Engineer: The target is a BolA family transcriptional regulator from Pseudomonadota.

Target sequence: MTSTLDLIREKLAVLEPEHISLEDDSAAHAGHAGAREGGHYQLTIVSAAFTGLNRVARHRLVYQTLGELMQTRIHALAIQALSPDEL

Starting nanobody, numbered sequentially like the target: QVQLVESGGGVVQPGRSLRLSCAASGSISSIKTMGWYRQAPGKQRELVASIFIPIGLINYADSVKGRFTISRDNSKNTMYLQMNSLKPEDTAVYYCYAIARIRTLSGRRRYNHYWGQGTQVTVSS

The predicted pose of the binder on its target:
């Protein structure tokens, strides 16, 4: 019923993003071993939660926020995490 | 609209502890992130620790993880940095830092950045 995209947006809402763009990129990765399990996504997210964090810390915050979705629904996630003052 | 005042810096021997405080005042309900930065002479300012307040999510720089602890006391609008096992390389000016989300008269949201004046921490024999 609830799509993986909807679940991802719901989880990320706690970061109060100014902008969120989420694309299902699974078709572009068809034929790879991981792709047959689905769940390739590209995320762009703008949040004050990222300000002052380096790239590794921003990715960790996104992973922690998504929690179990990273093990159950998401095989691969490309992340562009920005603070509002970087636009 | 947000004022940040640091305290607790000083001179200590290696291996000792210090606790920094940052008192926040003004429009503090609008603060989304608070944290500590430090700047050693000749180096760039670097993040030490931060809290994303809406969910209490804490981040530490690798160089301080396990030795420093960030915390908040909401009743006093004060953030703390407990610095244990201090090393000479921790010598720096430590700055309190905050990001607040405010509404303009048009109802739009924007972010303001606030810095304290800094407090010197010196670790030497």
């Amino acid at each position: 019923m609830t799509s993986t995209l909807d679940l991802i947006r719901e989880k990320l809402a706690v970061l109060e993003p100014e902008h969120i763009s989420l694309e299902d990129d699974s078709a572009a990765h068809a034929g790879h071993a991981g792709a047959r399990e689905g769940g390739h996504y590209q995320l762009t997210i703008v949040s004050a939660a990222f300000t002052g964090l380096n790239r590794v810390a921003r990715h960790r915050l996104v992973y922690q926020t998504l929690g179990e979705l990273m093990q159950t629904r998401i095989h691969a996630l490309a992340i562009q995490a920005l603070s509002p003052d970087e636009l | 609209q947000v004022q940040l005042v640091e305290s607790g810096g000083g001179v200590v021997q290696p291996g000792r502890s210090l606790r920094l405080s940052c008192a926040a005042s003004g429009s503090i309900s609008s603060i989304k992130t608070m944290g500590w930065y430090r700047q050693a002479p000749g180096k760039q300012r670097e993040l030490v620790a931060s809290i994303f307040i809406p969910i209490g999510l804490i981040n530490y720089a690798d160089s301080v993880k396990g030795r420093f602890t960030i915390s908040r006391d909401n009743s006093k609008n004060t953030m703390y940095l407990q610095m244990n096992s201090l090393k000479p390389e921790d010598t720096a000016v430590y700055y309190c830092y905050a990001i607040a989300r405010i509404r303009t008269l048009s109802g739009r949201r924007r972010y303001n950045h606030y810095w304290g004046q800094g407090t010197q921490v010196t670790v030497s024999s």

Analyst: All the structures and binding effects here are computed predictions rather than laboratory measurements.

Engineer: Is the binder swap P54->G good or bad for binding?

Analyst: Bad, by prediction. P54 in CDR2 rests against the target's E16, and with glycine no reliable pose emerges. Losing the side chain and loosening the backbone may both contribute.

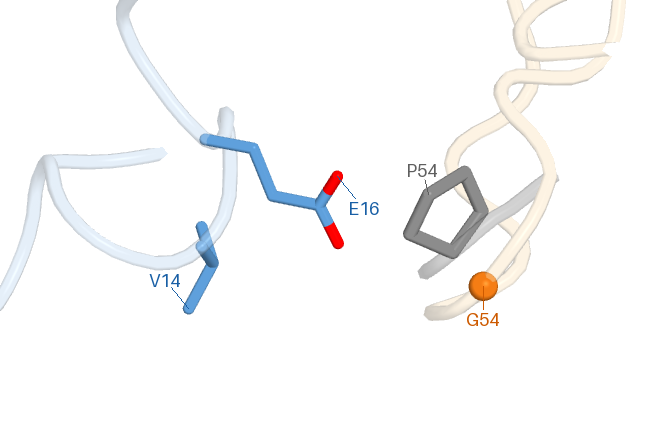
P54->G near the target's V14 and E16, with the old side chain gray, the new one orange and target residues blue. Throughout, dashed lines are the polar contacts of just the one model drawn; only those that persist from model to model count as bonds in the text.

Engineer: What does P54->A/R109->P do to affinity?

Analyst: It raises predicted affinity, making this the running best. A54 keeps the contact with the target's E16. In CDR3, R109 only grazes the target's E18, while P109 sits against it and may stiffen the loop. The swaps come together, so neither can take the credit alone.

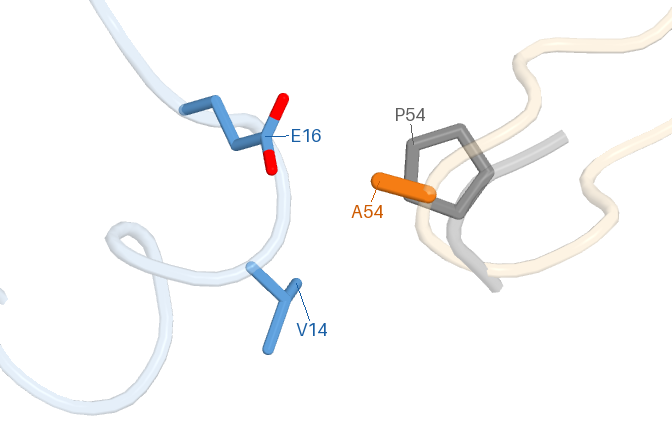
P54->A beside the target's V14 and E16.

Engineer: What is the expected effect of F52->Y?

Analyst: It is expected to diminish binding. F52 in CDR2 lies on a nonpolar patch formed by the target's L15, A48 and A49. Tyrosine leaves the pose uncertain, perhaps because its hydroxyl is awkward to accommodate there.

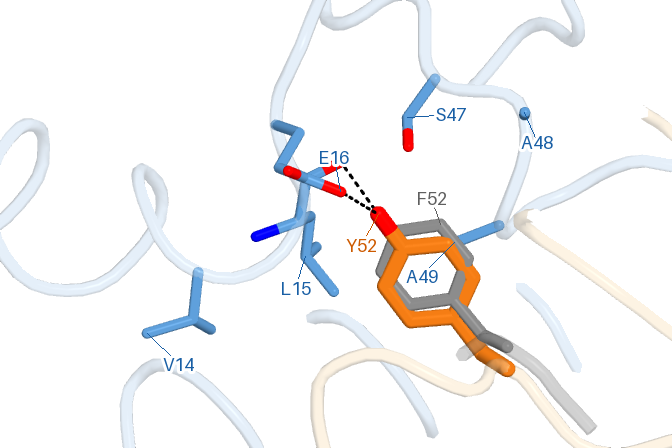
F52->Y near the target's L15, A48 and A49.

Engineer: Is F52->L good or bad?

Analyst: Very bad in the prediction, with no dependable pose. Leucine is still hydrophobic, but probably cannot cover that patch as a flat ring does.

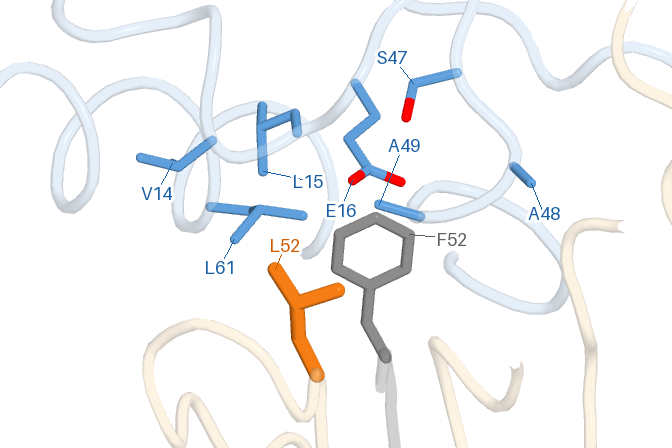
F52->L with the target's L15, A48, A49 and L61.

Engineer: How does T33->M/Y111->N affect affinity?

Analyst: Predicted affinity drops sharply, and the binder has no clear placement. T33 in CDR1 hydrogen-bonds to the backbone of the target's A48. Y111 in CDR3 hydrogen-bonds to the target's E18 and touches E18, A48 and P84. Methionine lacks the hydroxyl and asparagine lacks the ring, so either swap could be responsible.

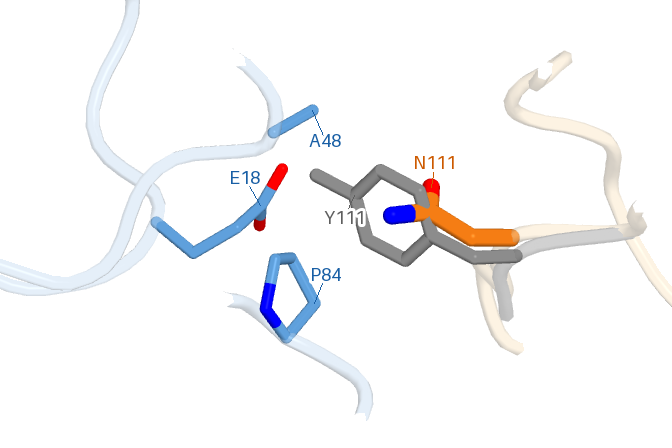
Y111->N laid onto the earlier design's pose, near the target's E18, A48 and P84.

Engineer: What should I expect from F52->A?

Analyst: Much weaker predicted binding and no settled pose. A lone methyl group would leave the space over the target's L15, A48 and A49 largely empty.

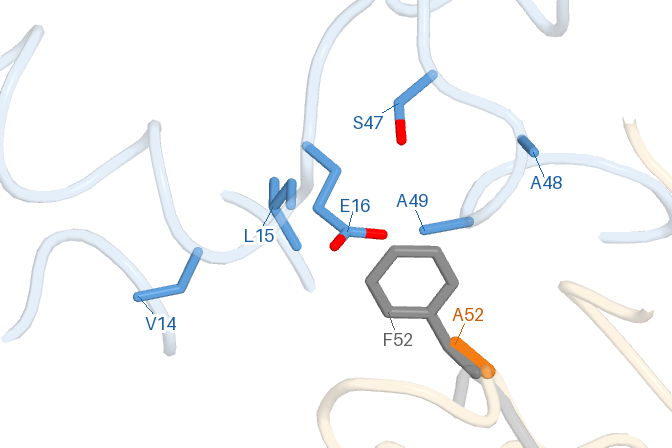
F52->A facing the target's L15, A48 and A49.

Engineer: Good or bad for binding: F52->I?

Analyst: Very bad, as modelled, again without a trustworthy pose. Isoleucine branches near the backbone and has less reach than phenylalanine. Together with leucine, it suggests that this patch needs shape as well as hydrophobicity.

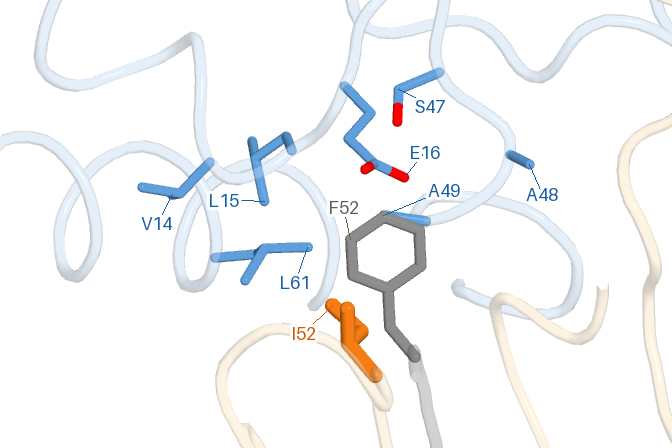
F52->I near the target's L15, A48, A49 and L61.

Engineer: What does F52->E do to affinity?

Analyst: It lowers computed affinity greatly, and the pose is unresolved. Glutamate would bring a charge onto the nonpolar patch, close to the target's similarly charged E16.

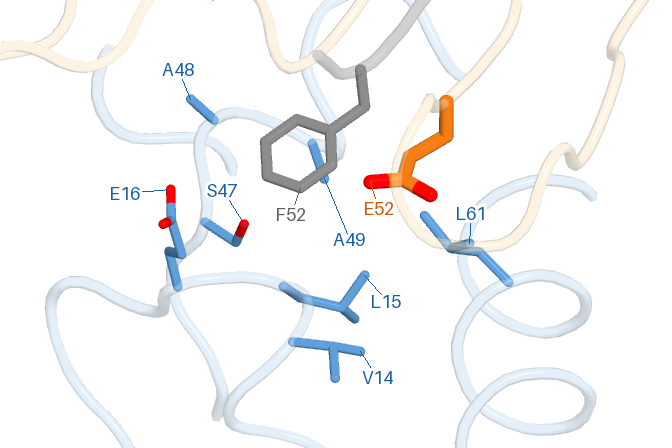
F52->E with the target's L15, E16, A48 and A49.

Engineer: What is the expected effect of H113->K?

Analyst: Binding is expected to weaken. H113 in CDR3 leans on the target's D85. Lysine could in principle pair with that acid, yet no convincing pose results. The compact ring may fit better than a long, flexible chain.

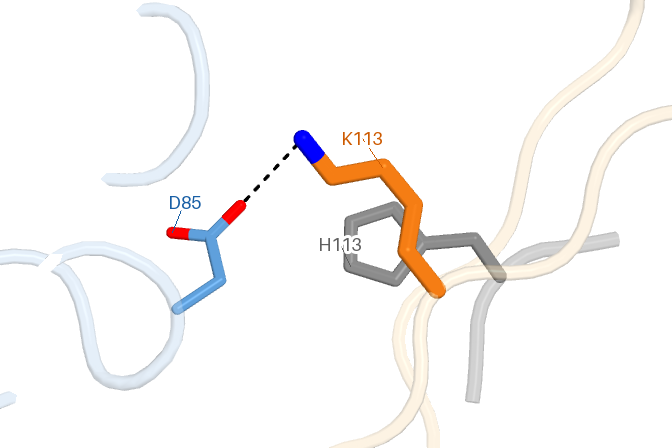
H113->K beside the target's D85.

Engineer: Is R101->Q good or bad?

Analyst: Bad, the prediction says. R101 in CDR3 lies along the target's E18 and forms a salt bridge with it. Neutral glutamine cannot supply that charge pairing, and the pose becomes doubtful.

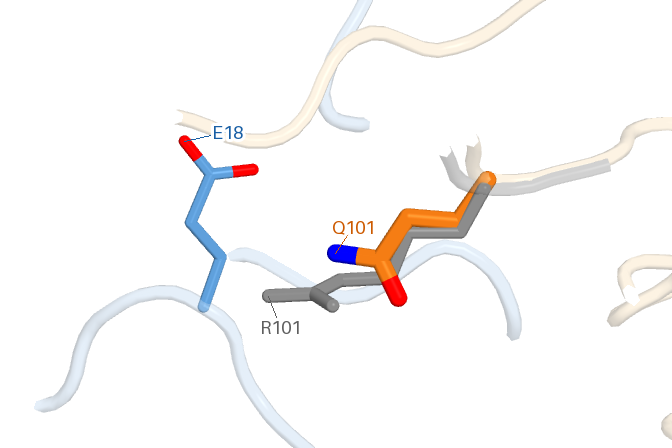
R101->Q near the target's E18.

Engineer: And what does R101->N do to affinity?

Analyst: It lowers predicted affinity, also with no firm pose. Asparagine is neutral and shorter still. Both designs suggest that arginine's charge, its reach or both matter beside this acidic stretch.

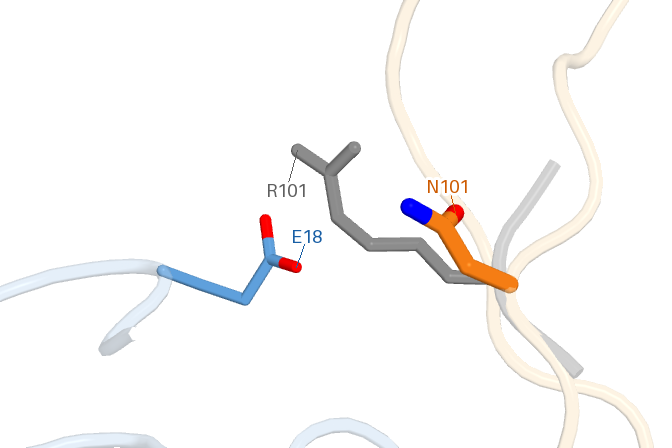
R101->N facing the target's E18.

Engineer: What effect is expected from T33->I?

Analyst: It is expected to enhance binding, and becomes the running best. The hydrogen bond to the backbone of the target's A48 gives way to nonpolar contact with that residue, while the binder's F52 stops touching it. Isoleucine keeps threonine's branched shape, and its extra hydrophobic surface apparently outweighs the lost bond.

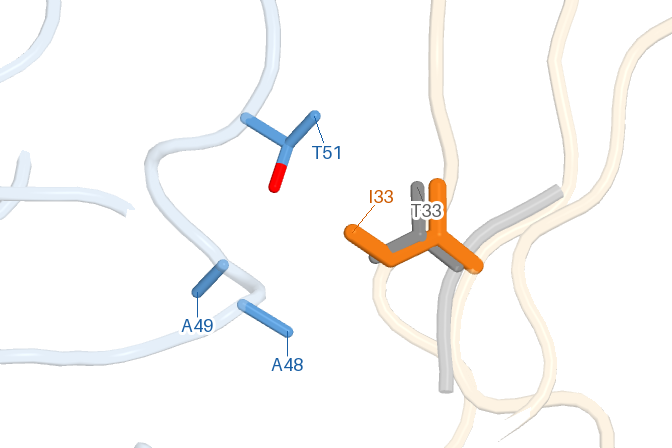
T33->I near the target's A48, A49 and T51.

Engineer: With I33 in place, is F52->Y good or bad?

Analyst: Still predicted to be bad. F52 now touches the target's L15, E16 and A49. Tyrosine keeps L15 and A49 and adds hydrogen bonds to E16 and the L15 backbone, but the binder's A54 loses contact with E16. The new bonds may not repay the cost of taking the hydroxyl out of water.

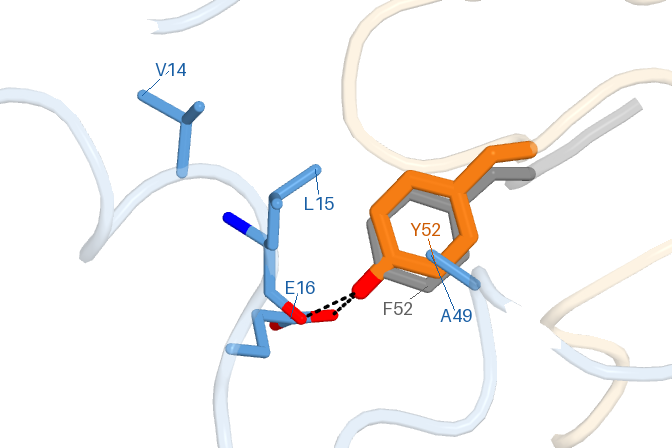
F52->Y with the target's V14, L15, E16 and A49.

Engineer: What does I55->V do to affinity?

Analyst: Nothing meaningful; predicted affinity holds steady. Either side chain at this CDR2 position meets the target's V14, so the extra carbon seems dispensable. The running best keeps I55.

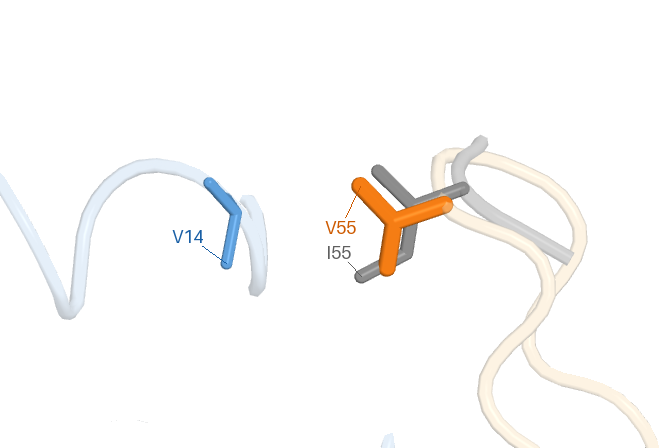
I55->V beside the target's V14.

Engineer: What is the expected effect of I99->L?

Analyst: It is expected to strengthen binding, giving a new running best. Both residues at this CDR3 position touch the target's T51, so the contacts don't explain the gain. Leucine's different branching may simply fit more comfortably.

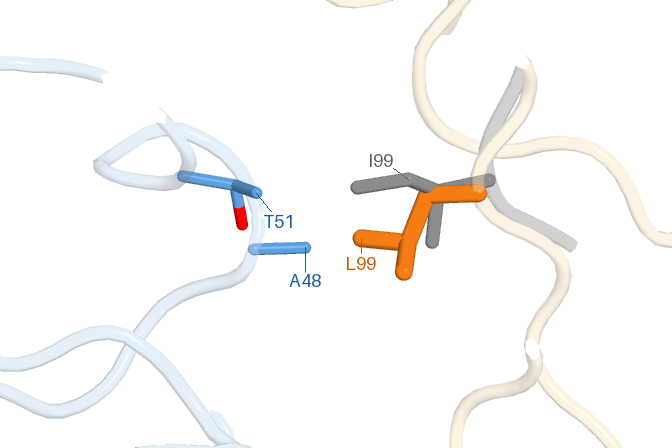
I99->L near the target's A48 and T51.

Engineer: Good or bad for binding: K32->Q?

Analyst: Bad, as computed. K32 in CDR1 forms a salt bridge with the target's E16, whereas glutamine makes a hydrogen bond to it and touches A48. The binder also loses R101's salt bridge to the target's E18 and Y111's contact with A48. The lysine's charge may help hold the neighboring contacts in place.

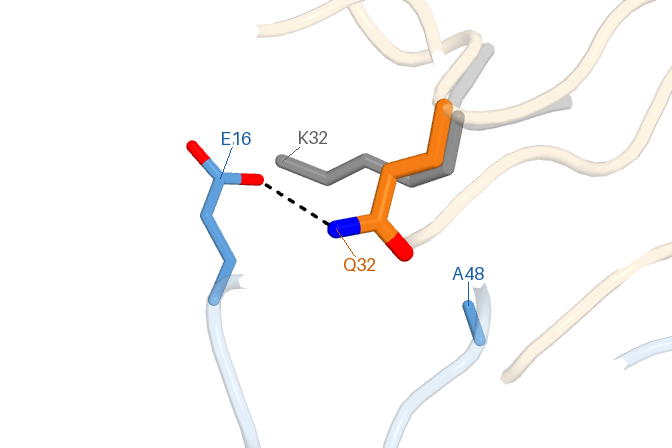
K32->Q with the target's E16 and A48.

Engineer: How does I33->E change affinity?

Analyst: Modelled affinity falls steeply, with no credible pose. I33 sits against the target's A48, where a carboxylate would probably be partly buried without a positive partner.

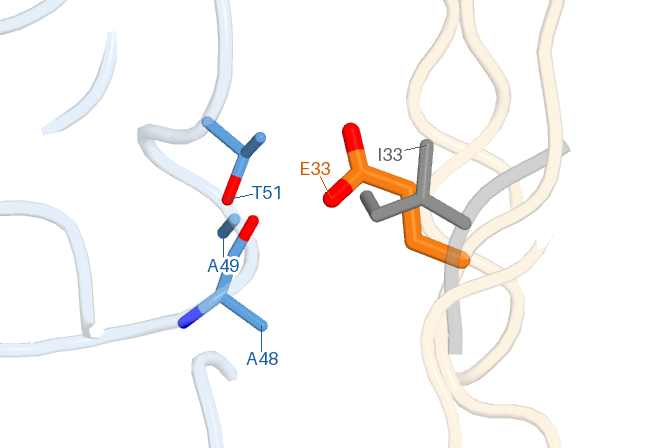
I33->E near the target's A48, A49 and T51.

Engineer: What should I expect from L57->F?

Analyst: Stronger predicted binding, so it becomes the running best. L57 in CDR2 touches only the target's L61, while phenylalanine spans R60, L61 and Q64 along that helix. The pose shifts too. The binder's I58 backbone and N59 gain hydrogen bonds to the target's R60, and I33 moves from A48 to A49. The binder's F52 and A54 both leave E16. The broader grip on the helix plausibly outweighs those losses.

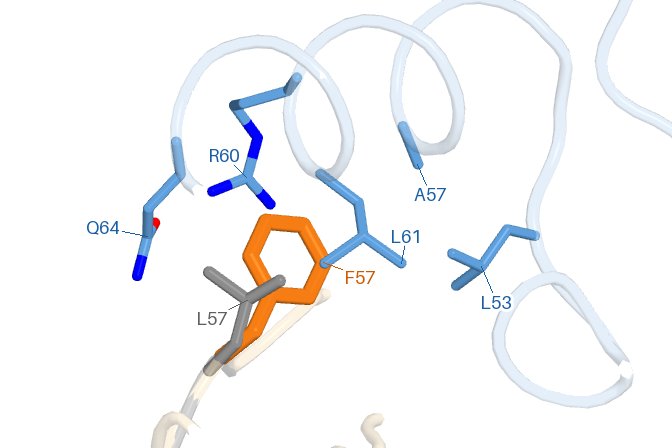
L57->F with the old binder laid onto the new pose, near the target's L53, R60, L61 and Q64.

Engineer: Which design is best overall?

Analyst: The one carrying T33->I/P54->A/L57->F/I99->L/R109->P. It is predicted to bind far better than the starting nanobody, and its modelled interface is well defined.

Its sequence: QVQLVESGGGVVQPGRSLRLSCAASGSISSIKIMGWYRQAPGKQRELVASIFIAIGFINYADSVKGRFTISRDNSKNTMYLQMNSLKPEDTAVYYCYALARIRTLSGRPRYNHYWGQGTQVTVSS

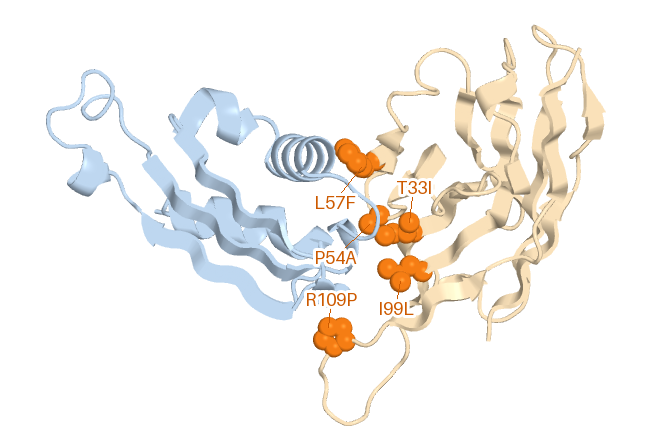
The whole final complex, with the target pale blue, the binder pale orange and side chains that differ from the start as orange spheres.

Engineer: So what does this target want from a binder?

Analyst: The predictions favor a hydrophobic core with positive charge beside it. Binder position 52 wants phenylalanine over the target's L15 and A49, and every replacement tried fares worse. Position 57 favors another phenylalanine against the helix at R60, L61 and Q64, supported by hydrogen bonds from the binder's I58 backbone and N59.

Branched nonpolar side chains suit the surrounding positions: isoleucine at 33 on the target's A49, leucine at 99, now on A48, and isoleucine or valine at 55 on V14. The framework's L47 touches the target's G52, though no design tests it.

On the polar side, the predictions favor keeping K32 and R101, which both form salt bridges with the target's E16 in the final pose, and H113, which hydrogen-bonds to D85. The binder's Y111 hydrogen-bonds to E16 and touches A48, but it is never changed alone, and A54 and P109 are supported only as a pair.

The predictions argue against glutamate at 33 or 52, a smaller or hydroxyl-bearing side chain at 52, glycine at 54, neutral amides at 32 or 101, and lysine at 113.